# Mutating a nanobody against a phytocyanin domain

Our target is a phytocyanin domain, a cupredoxin from Asteroideae: MTPFNFNMLMFMAMLVAPMALATQHVVGDNDGWSNPRYPEFYAEWASLHTFNVGDTLFFNFTKEAHDVAEVPQEAYDQCHTEGAKVIIKSAGAVKLTSCGAHHYISTRKGDCETHQKVALYVQPSSV

Here is our starting nanobody, numbered sequentially along its chain: QVQLQESGGGLVQAGGSLKLSCTASGLTFSTYTMGWFRQIARKKREFVASISSSGGMTNYLDSVKGRFIISRDDAKNTLYLQMNSLKPEDTAVYYCAARDLLDVIRGRPPKDYWGQGTQVTVSS

The predicted pose of the binder on its target:
Amino acid sequence: MTPFNFNMLMFMAMLVAPMALATQHVVGDNDGWSNPRYPEFYAEWASLHTFNVGDTLFFNFTKEAHDVAEVPQEAYDQCHTEGAKVIIKSAGAVKLTSCGAHHYISTRKGDCETHQKVALYVQPSSV
Amino acid sequence: QVQLQESGGGLVQAGGSLKLSCTASGLTFSTYTMGWFRQIARKKREFVASISSSGGMTNYLDSVKGRFIISRDDAKNTLYLQMNSLKPEDTAVYYCAARDLLDVIRGRPPKDYWGQGTQVTVSS
């Protein structure tokens, strides 16, 4: 048995084992990223999913109507948009690169106050 | 203490149907998102379907869409999975899971509860 074949099997096994396909989560499903139909809409959406490091969130919205900012919990709770870190301004994907709590809002006037916001917990990658 | 108990598994021929049930106790069922997962031997546990606490949102694994229907009866504290057009690759242990919506609303780590599982075997 050559070491090359053993190394190839180990690489293939390791790649398959840690390479569970990353999931793309479409935020709000067909409703996309907009003023929600009711206050719990995005929380209910998030509850249906498990978020892992390496997954992506797809925010689908009309350019200039909304945006996506990641904010601390206090800004999320109070809808404080001043100094918010806007990460996308048109429909697009956001990669989940760290575990723990993540809070996203739209900073456009009235959006966060109408509950266009989503909190989620990203699980650590498998260890 | 929270308990989830699955039932309705068994042996069925390909193309057949089964209906799984999961009865919950020790929780306020109406505030929980409920889900089904399955585990094929020697593989990771796989998401199958989930239903929001309101019942207004569902999510399905792509390979079961159109064949499986998740539903809930809050008066009976019971979650269901109607499985139609069953295939041999649906053979697995099926697990019920519960997640408190309030933890999600507050951005807290989800506290998931799990049942013991029920075996579904689909023969060709």
């Amino acid at each position: 048995m050559t070491p090359f074949n053993f190394n190839m099997l180990m690489f293939m096994a390791m790649l398959v084992a840690p390479m569970a396909l990353a999931t793309q989560h479409v935020v709000g499903d067909n409703d996309g990223w907009s003023n929600p139909r009711y206050p719990e809409f995005y929380a209910e959406w998030a509850s249906l999913h498990t978020f892992n490091v390496g997954d992506t969130l797809f925010f689908n919205f009309t350019k200039e109507a909304h945006d996506v900012a990641e904010v601390p919990q206090e800004a999320y709770d109070q809808c404080h948009t001043e100094g918010a870190k806007v990460i996308i301004k048109s429909a697009g994907a956001v990669k989940l690169t760290s575990c723990g709590a993540h809070h996203y809002i739209s900073t456009r006037k009235g959006d966060c106050e109408t509950h266009q916001k989503v909190a989620l917990y990203v699980q650590p990658s498998s260890v | 203490q929270v308990q989830l108990q699955e039932s309705g598994g068994g042996l069925v021929q390909a193309g057949g149907s089964l209906k799984l049930s999961c009865t919950a106790s020790g929780l306020t069922f109406s505030t929980y998102t409920m889900g089904w997962f399955r585990q094929i031997a020697r593989k990771k546990r796989e998401f199958v379907a989930s239903i929001s606490s309101s019942g207004g949102m569902t999510n399905y694994l792509d390979s079961v869409k159109g064949r499986f229907i998740i539903s809930r009866d809050d008066a009976k504290n019971t979650l269901y999975l109607q499985m139609n057009s069953l295939k041999p690759e649906d053979t697995a242990v099926y697990y019920c899971a519960a997640r408190d919506l309030l933890d999600v609303i507050r951005g807290r780590p989800p506290k998931d509860y799990w049942g013991q599982g029920t075996q579904v075997t689909v023969s060709s």

Every structure and effect we discuss is a model's prediction, plausible but untested by experiment.

## Thr58→Met

We begin in the nanobody's CDR2, where Thr58 only grazes the target's Leu48. With methionine, computed binding holds steady. The longer side chain makes the same glancing contact, and the starting design remains our best so far, the incumbent.

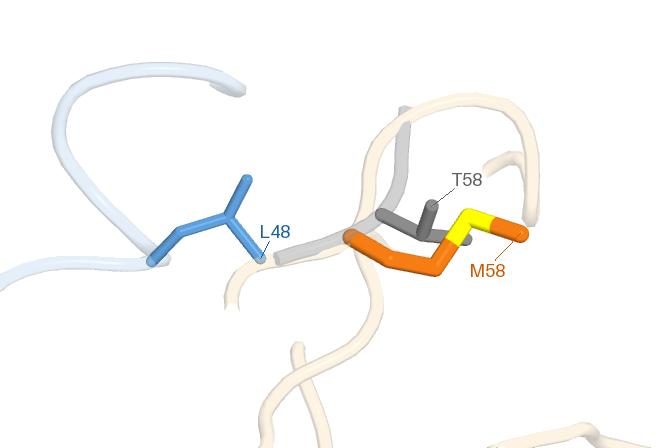
Thr58→Met, with the old side chain gray, the new one orange and target Leu48 blue. Only one of the repeated predictions is pictured each time, with dashes for its possible hydrogen bonds; the text follows the consensus of the predictions, so the two can differ.

## Arg99→Ser

In CDR3, Arg99 hydrogen-bonds to the backbone of target His49. Computed binding goes down sharply in this mutant. The model cannot place the serine reliably, so we can only suspect that it is too short to replace that bond.

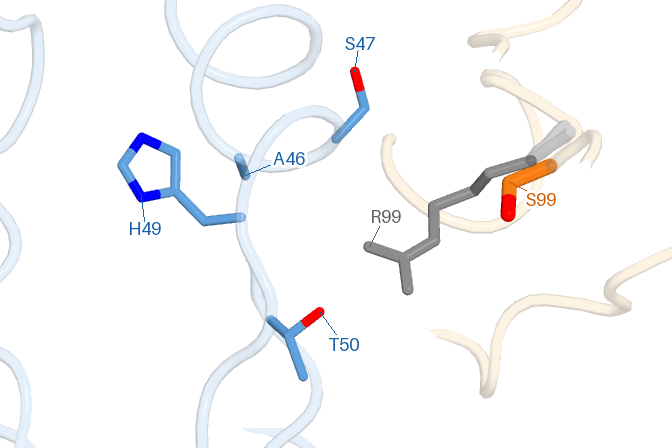
Arg99→Ser beside target Ala46, Ser47, His49 and Thr50.

## Val104→Gly

Further along CDR3, Val104 rests against target Ala43, Ala46 and Ser47. Take away its side chain, and computed binding goes down. Glycine merely brushes target Ala119 and Leu120, and the likely costs are lost packing and a floppier loop.

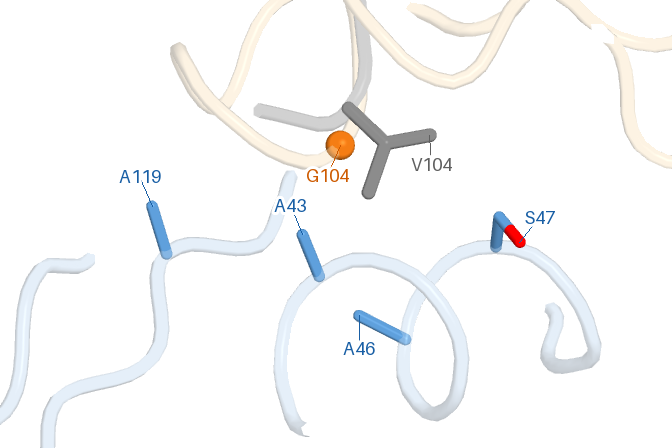
Val104→Gly with target Ala43, Ala46, Ser47 and Ala119.

## Leu101→Trp + Ile105→Arg

Both of these CDR3 residues lean on a target helix, Leu101 at Ala43 and Glu44, and Ile105 at Ala43. Computed binding goes up a long way, and this mutant becomes the incumbent.

Trp101 spreads across target Ala46, Ser47, Phe51 and Leu120. Arg105 forms a salt bridge with target Asp77 and a backbone hydrogen bond to target His103, while our Val104 moves onto target Leu120 and Tyr121. Broader packing and complementary charge may both help, but this comparison cannot separate them.

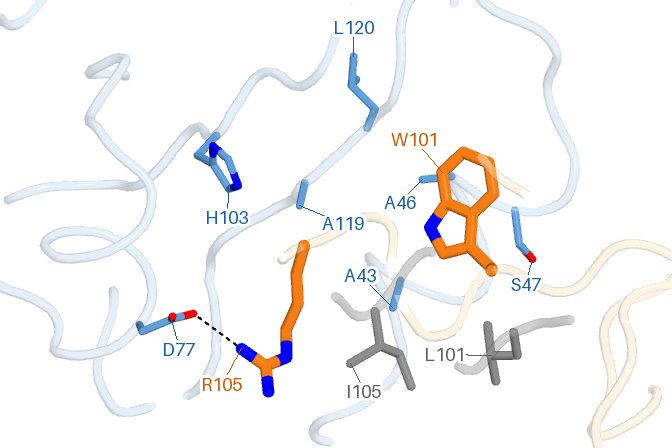
Leu101→Trp + Ile105→Arg among target Ala46, Ser47, Asp77, His103 and Leu120.

## Ser50→Ala + Ser52→Pro

Back in CDR2, Ser50 touches target Leu48 and hydrogen-bonds to its backbone, while Ser52 lies against target Glu44. Together, these mutations send computed binding down. Ala50 loses the bond and most of the contact, and Pro52 touches both target residues. The missing hydroxyls or proline's rigidity could be responsible.

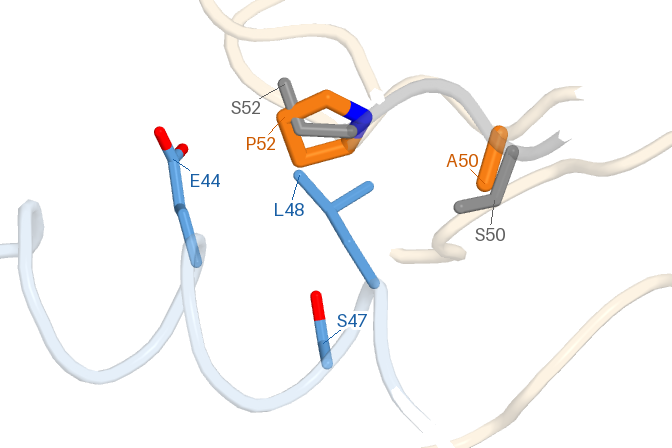
Ser50→Ala + Ser52→Pro near target Glu44, Ser47 and Leu48.

## Met57→Phe

Met57, in CDR2, covers Phe41, Glu44, Trp45 and Leu48 on the target helix. Computed binding hardly moves, so we keep methionine. The ring covers the same patch and adds target Asp29, while nearby serines gain or lose hydrogen bonds. This largely hydrophobic surface seems to accept either side chain.

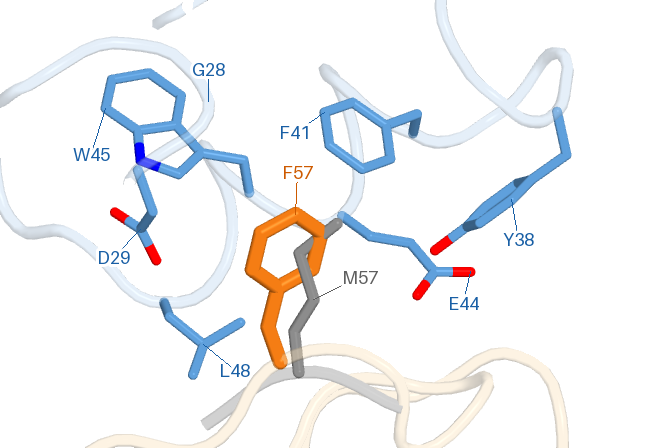
Met57→Phe against target Asp29, Phe41, Glu44, Trp45 and Leu48.

## Ser52→Thr

Now we add a methyl group to Ser52, which sits against target Glu44. Computed binding goes down. Threonine keeps that contact and, like proline, also reaches target Leu48. Space may be tight here, though the contacts alone do not explain the loss.

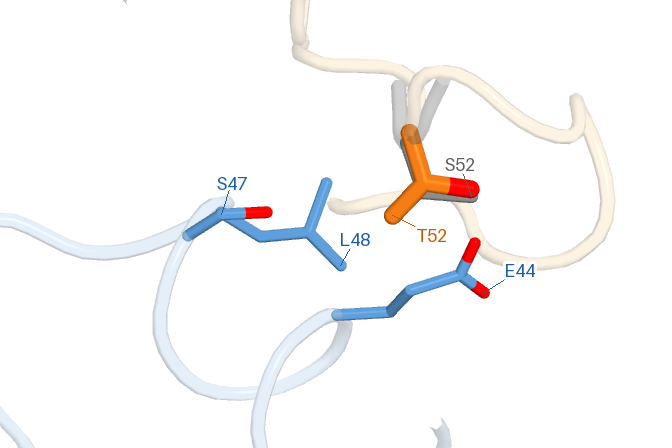
Ser52→Thr beside target Glu44, Ser47 and Leu48.

## Ser52→His + Trp101→Ile

Ser52 touches target Glu44, and Trp101 spans target Ala46, Ser47, Phe51 and Leu120. Replacing both drives computed binding far down. His52 still meets Glu44, but Ile101 retains only Ser47, and our Ser54 loses its hydrogen bond to Glu44. Losing the broad ring is a plausible cause, although histidine may contribute.

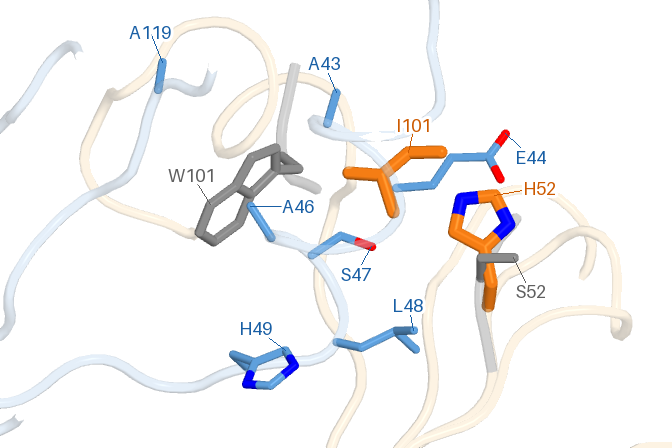
Ser52→His + Trp101→Ile with target Glu44, Ala46, Ser47 and Leu48.

## Met57→Phe + Trp101→Leu

Here we repeat the Met57 mutation on the helix's hydrophobic patch and return Trp101, which reaches target Phe51 and Leu120, to leucine. Computed binding goes down steeply.

The nanobody shifts on the target. Leu101 falls back to target Ala43 and Glu44, and Arg105 loses its links to target Asp77 and His103. Since Phe57 alone is neutral, the loss points to position 101. Tryptophan probably both supplies packing and holds CDR3 where Arg105 can reach its partners.

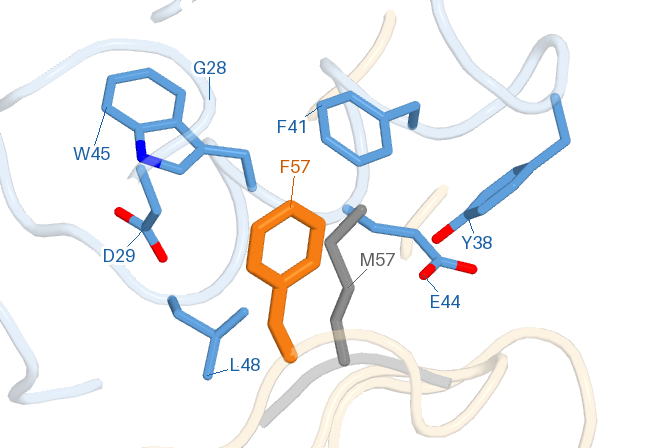
Met57→Phe in the double mutant, with target Asp29, Phe41, Glu44, Trp45 and Leu48.

## Asn59→Lys

Asn59 in CDR2 hydrogen-bonds to the backbone of target Leu48. With lysine, computed binding goes up, giving us a new incumbent. Yet Lys59 only skims target Leu48 and His49. Elsewhere, our Ser52 gains a hydrogen bond to target Glu44 as Ser50 loses its bond to Leu48. CDR2 may settle more favorably, but the contacts offer no clear explanation.

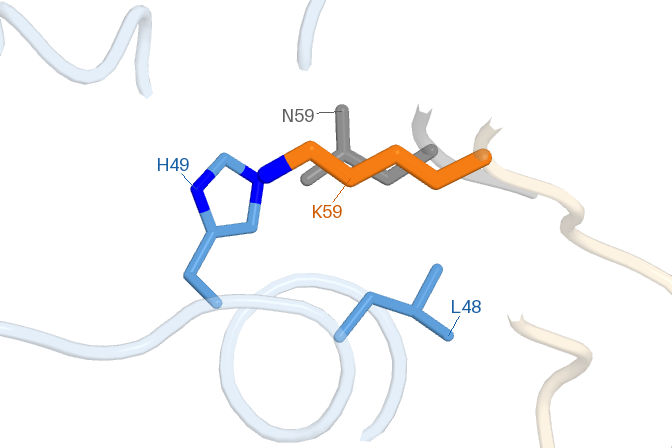
Asn59→Lys next to target Leu48 and His49.

## Ser53→Ala

Ser53 is another CDR2 serine hydrogen-bonded to target Glu44. Removing its hydroxyl leaves computed binding about level, and the incumbent stands. Alanine scarcely meets the glutamate, so the neighboring serines presumably suffice to hold it.

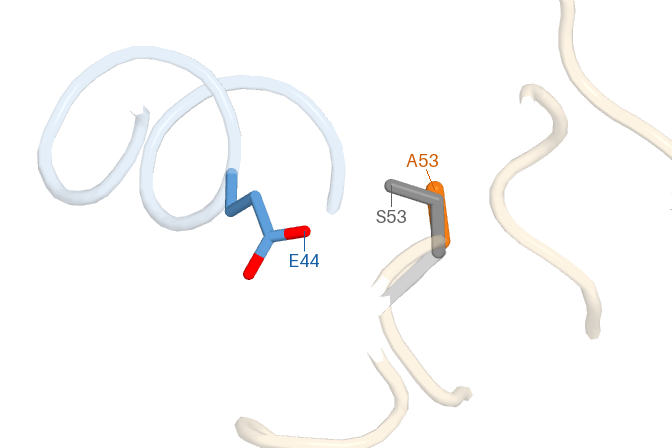
Ser53→Ala facing target Glu44.

## Arg99→Gln

We return to Arg99 and its bond to the backbone of target His49. Glutamine takes computed binding down by a wide margin. It only brushes target Ser47, while Trp101 loses target Phe51 and Leu120, and Arg105 loses its salt bridge. Together with the serine mutant, this suggests that arginine's long reach anchors CDR3.

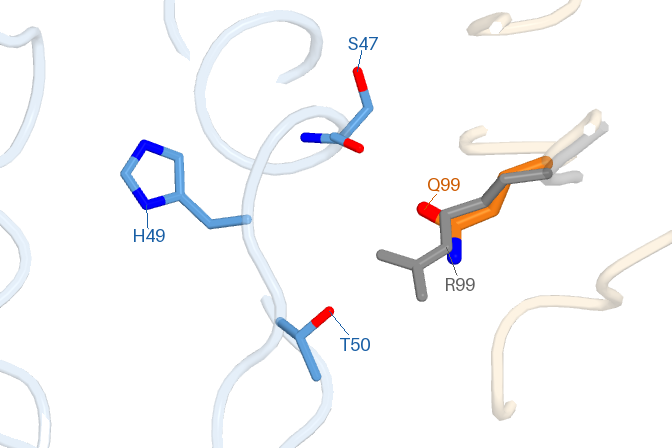
Arg99→Gln near target Ser47, His49 and Thr50.

## Arg106→Leu

Arg106, in CDR3, makes faint contact with target Gln73. Computed binding is essentially unchanged, so arginine stays. Leucine touches Gln73 just as lightly, suggesting that this peripheral position needs no positive charge.

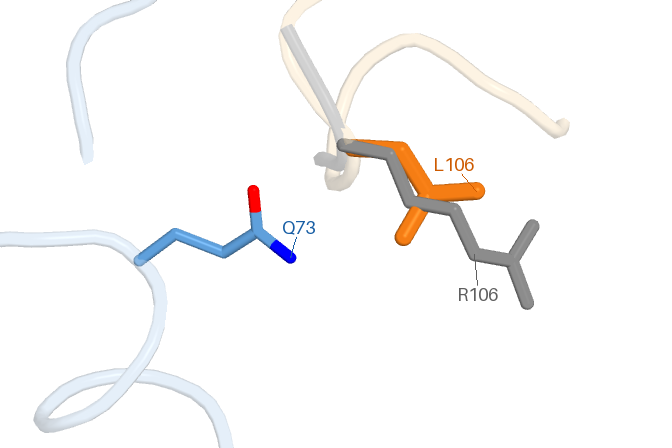
Arg106→Leu beside target Gln73.

## Ser50→Leu

In the incumbent, Ser50 hardly reaches target Leu48. Leucine makes no real difference to computed binding, and we keep serine. The larger side chain does settle against Leu48, but extra packing here apparently adds little.

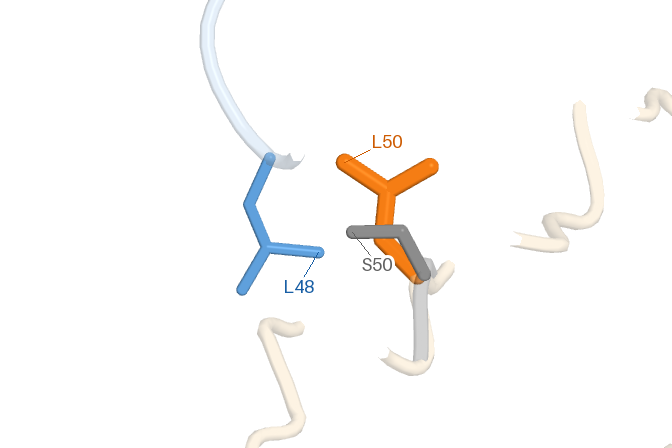
Ser50→Leu with target Leu48.

## Gly56→Lys

Gly56 in CDR2 has no consistent contact with the target. Computed binding goes up with lysine, and this mutant takes over as incumbent. Lys56 lies against Tyr38 in a target loop, probably widening the interface by laying its long hydrocarbon stem along the ring.

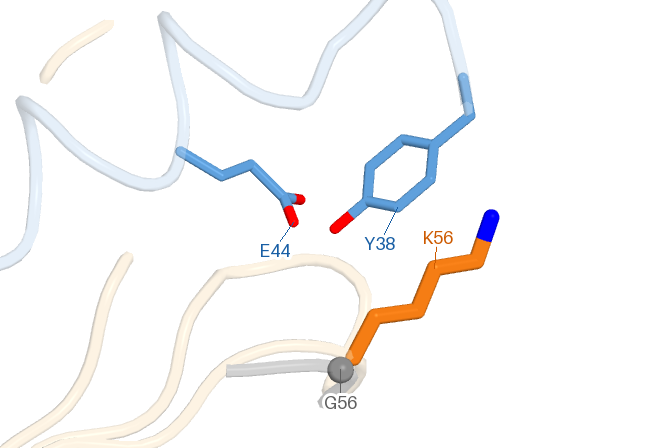
Gly56→Lys near target Tyr38 and Glu44.

## Thr33→His + Arg106→Asp

Thr33 in CDR1 touches and hydrogen-bonds to target Ser47, while Arg106 grazes target Gln73. For this pair, computed binding goes down. His33 preserves the Ser47 contacts. Asp106 hydrogen-bonds to Gln73 but brings a negative charge close to target Asp77. Repulsion would fit with uncharged leucine being tolerated there, although we cannot exclude a cost from the bulkier histidine.

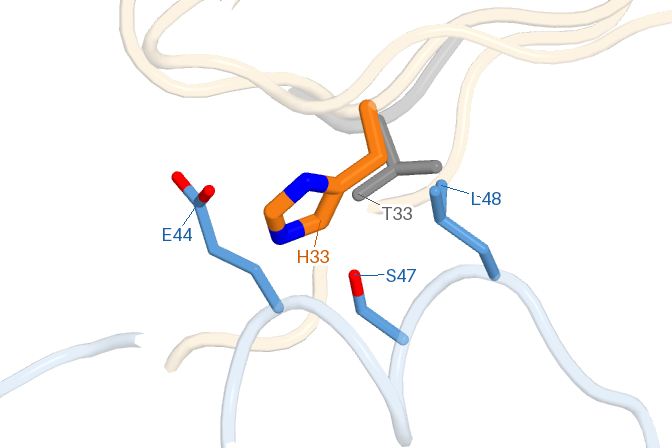
Thr33→His beside target Glu44, Ser47 and Leu48.

## Gly56→Lys + Asn59→Lys + Leu101→Trp + Ile105→Arg

Our best design carries these four mutations: QVQLQESGGGLVQAGGSLKLSCTASGLTFSTYTMGWFRQIARKKREFVASISSSGKMTKYLDSVKGRFIISRDDAKNTLYLQMNSLKPEDTAVYYCAARDWLDVRRGRPPKDYWGQGTQVTVSS

Its computed binding is far above that of the starting nanobody, and the model is confident about its interface.

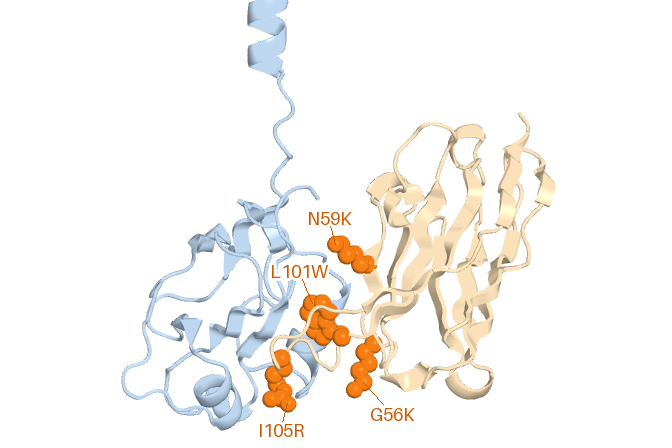
The final complex, with the target pale blue, the nanobody pale orange and the mutated side chains as orange spheres.

So what does this target want? In CDR3, the predictions favor arginine at 99, reaching target His49 and Thr50, and tryptophan at 101, stretching from the target helix to Phe51 and Leu120. Alongside that tryptophan, they favor Arg105 opposite target Asp77. The nonpolar Val104, Pro109 and Pro110 gather around target Tyr121.

Along the helix, they favor small hydroxyl-bearing residues, with Thr33 at target Ser47 and serines 52 to 54 around target Glu44, though the hydroxyl at 53 is dispensable. Methionine or phenylalanine at 57 covers the hydrophobic patch, and lysines at 56 and 59 rest on target Tyr38 and Leu48.

The same predictions argue against shrinking nanobody residues 99, 101 or 104, enlarging Ser52 and, less certainly, placing a negative charge near the target's Asp77.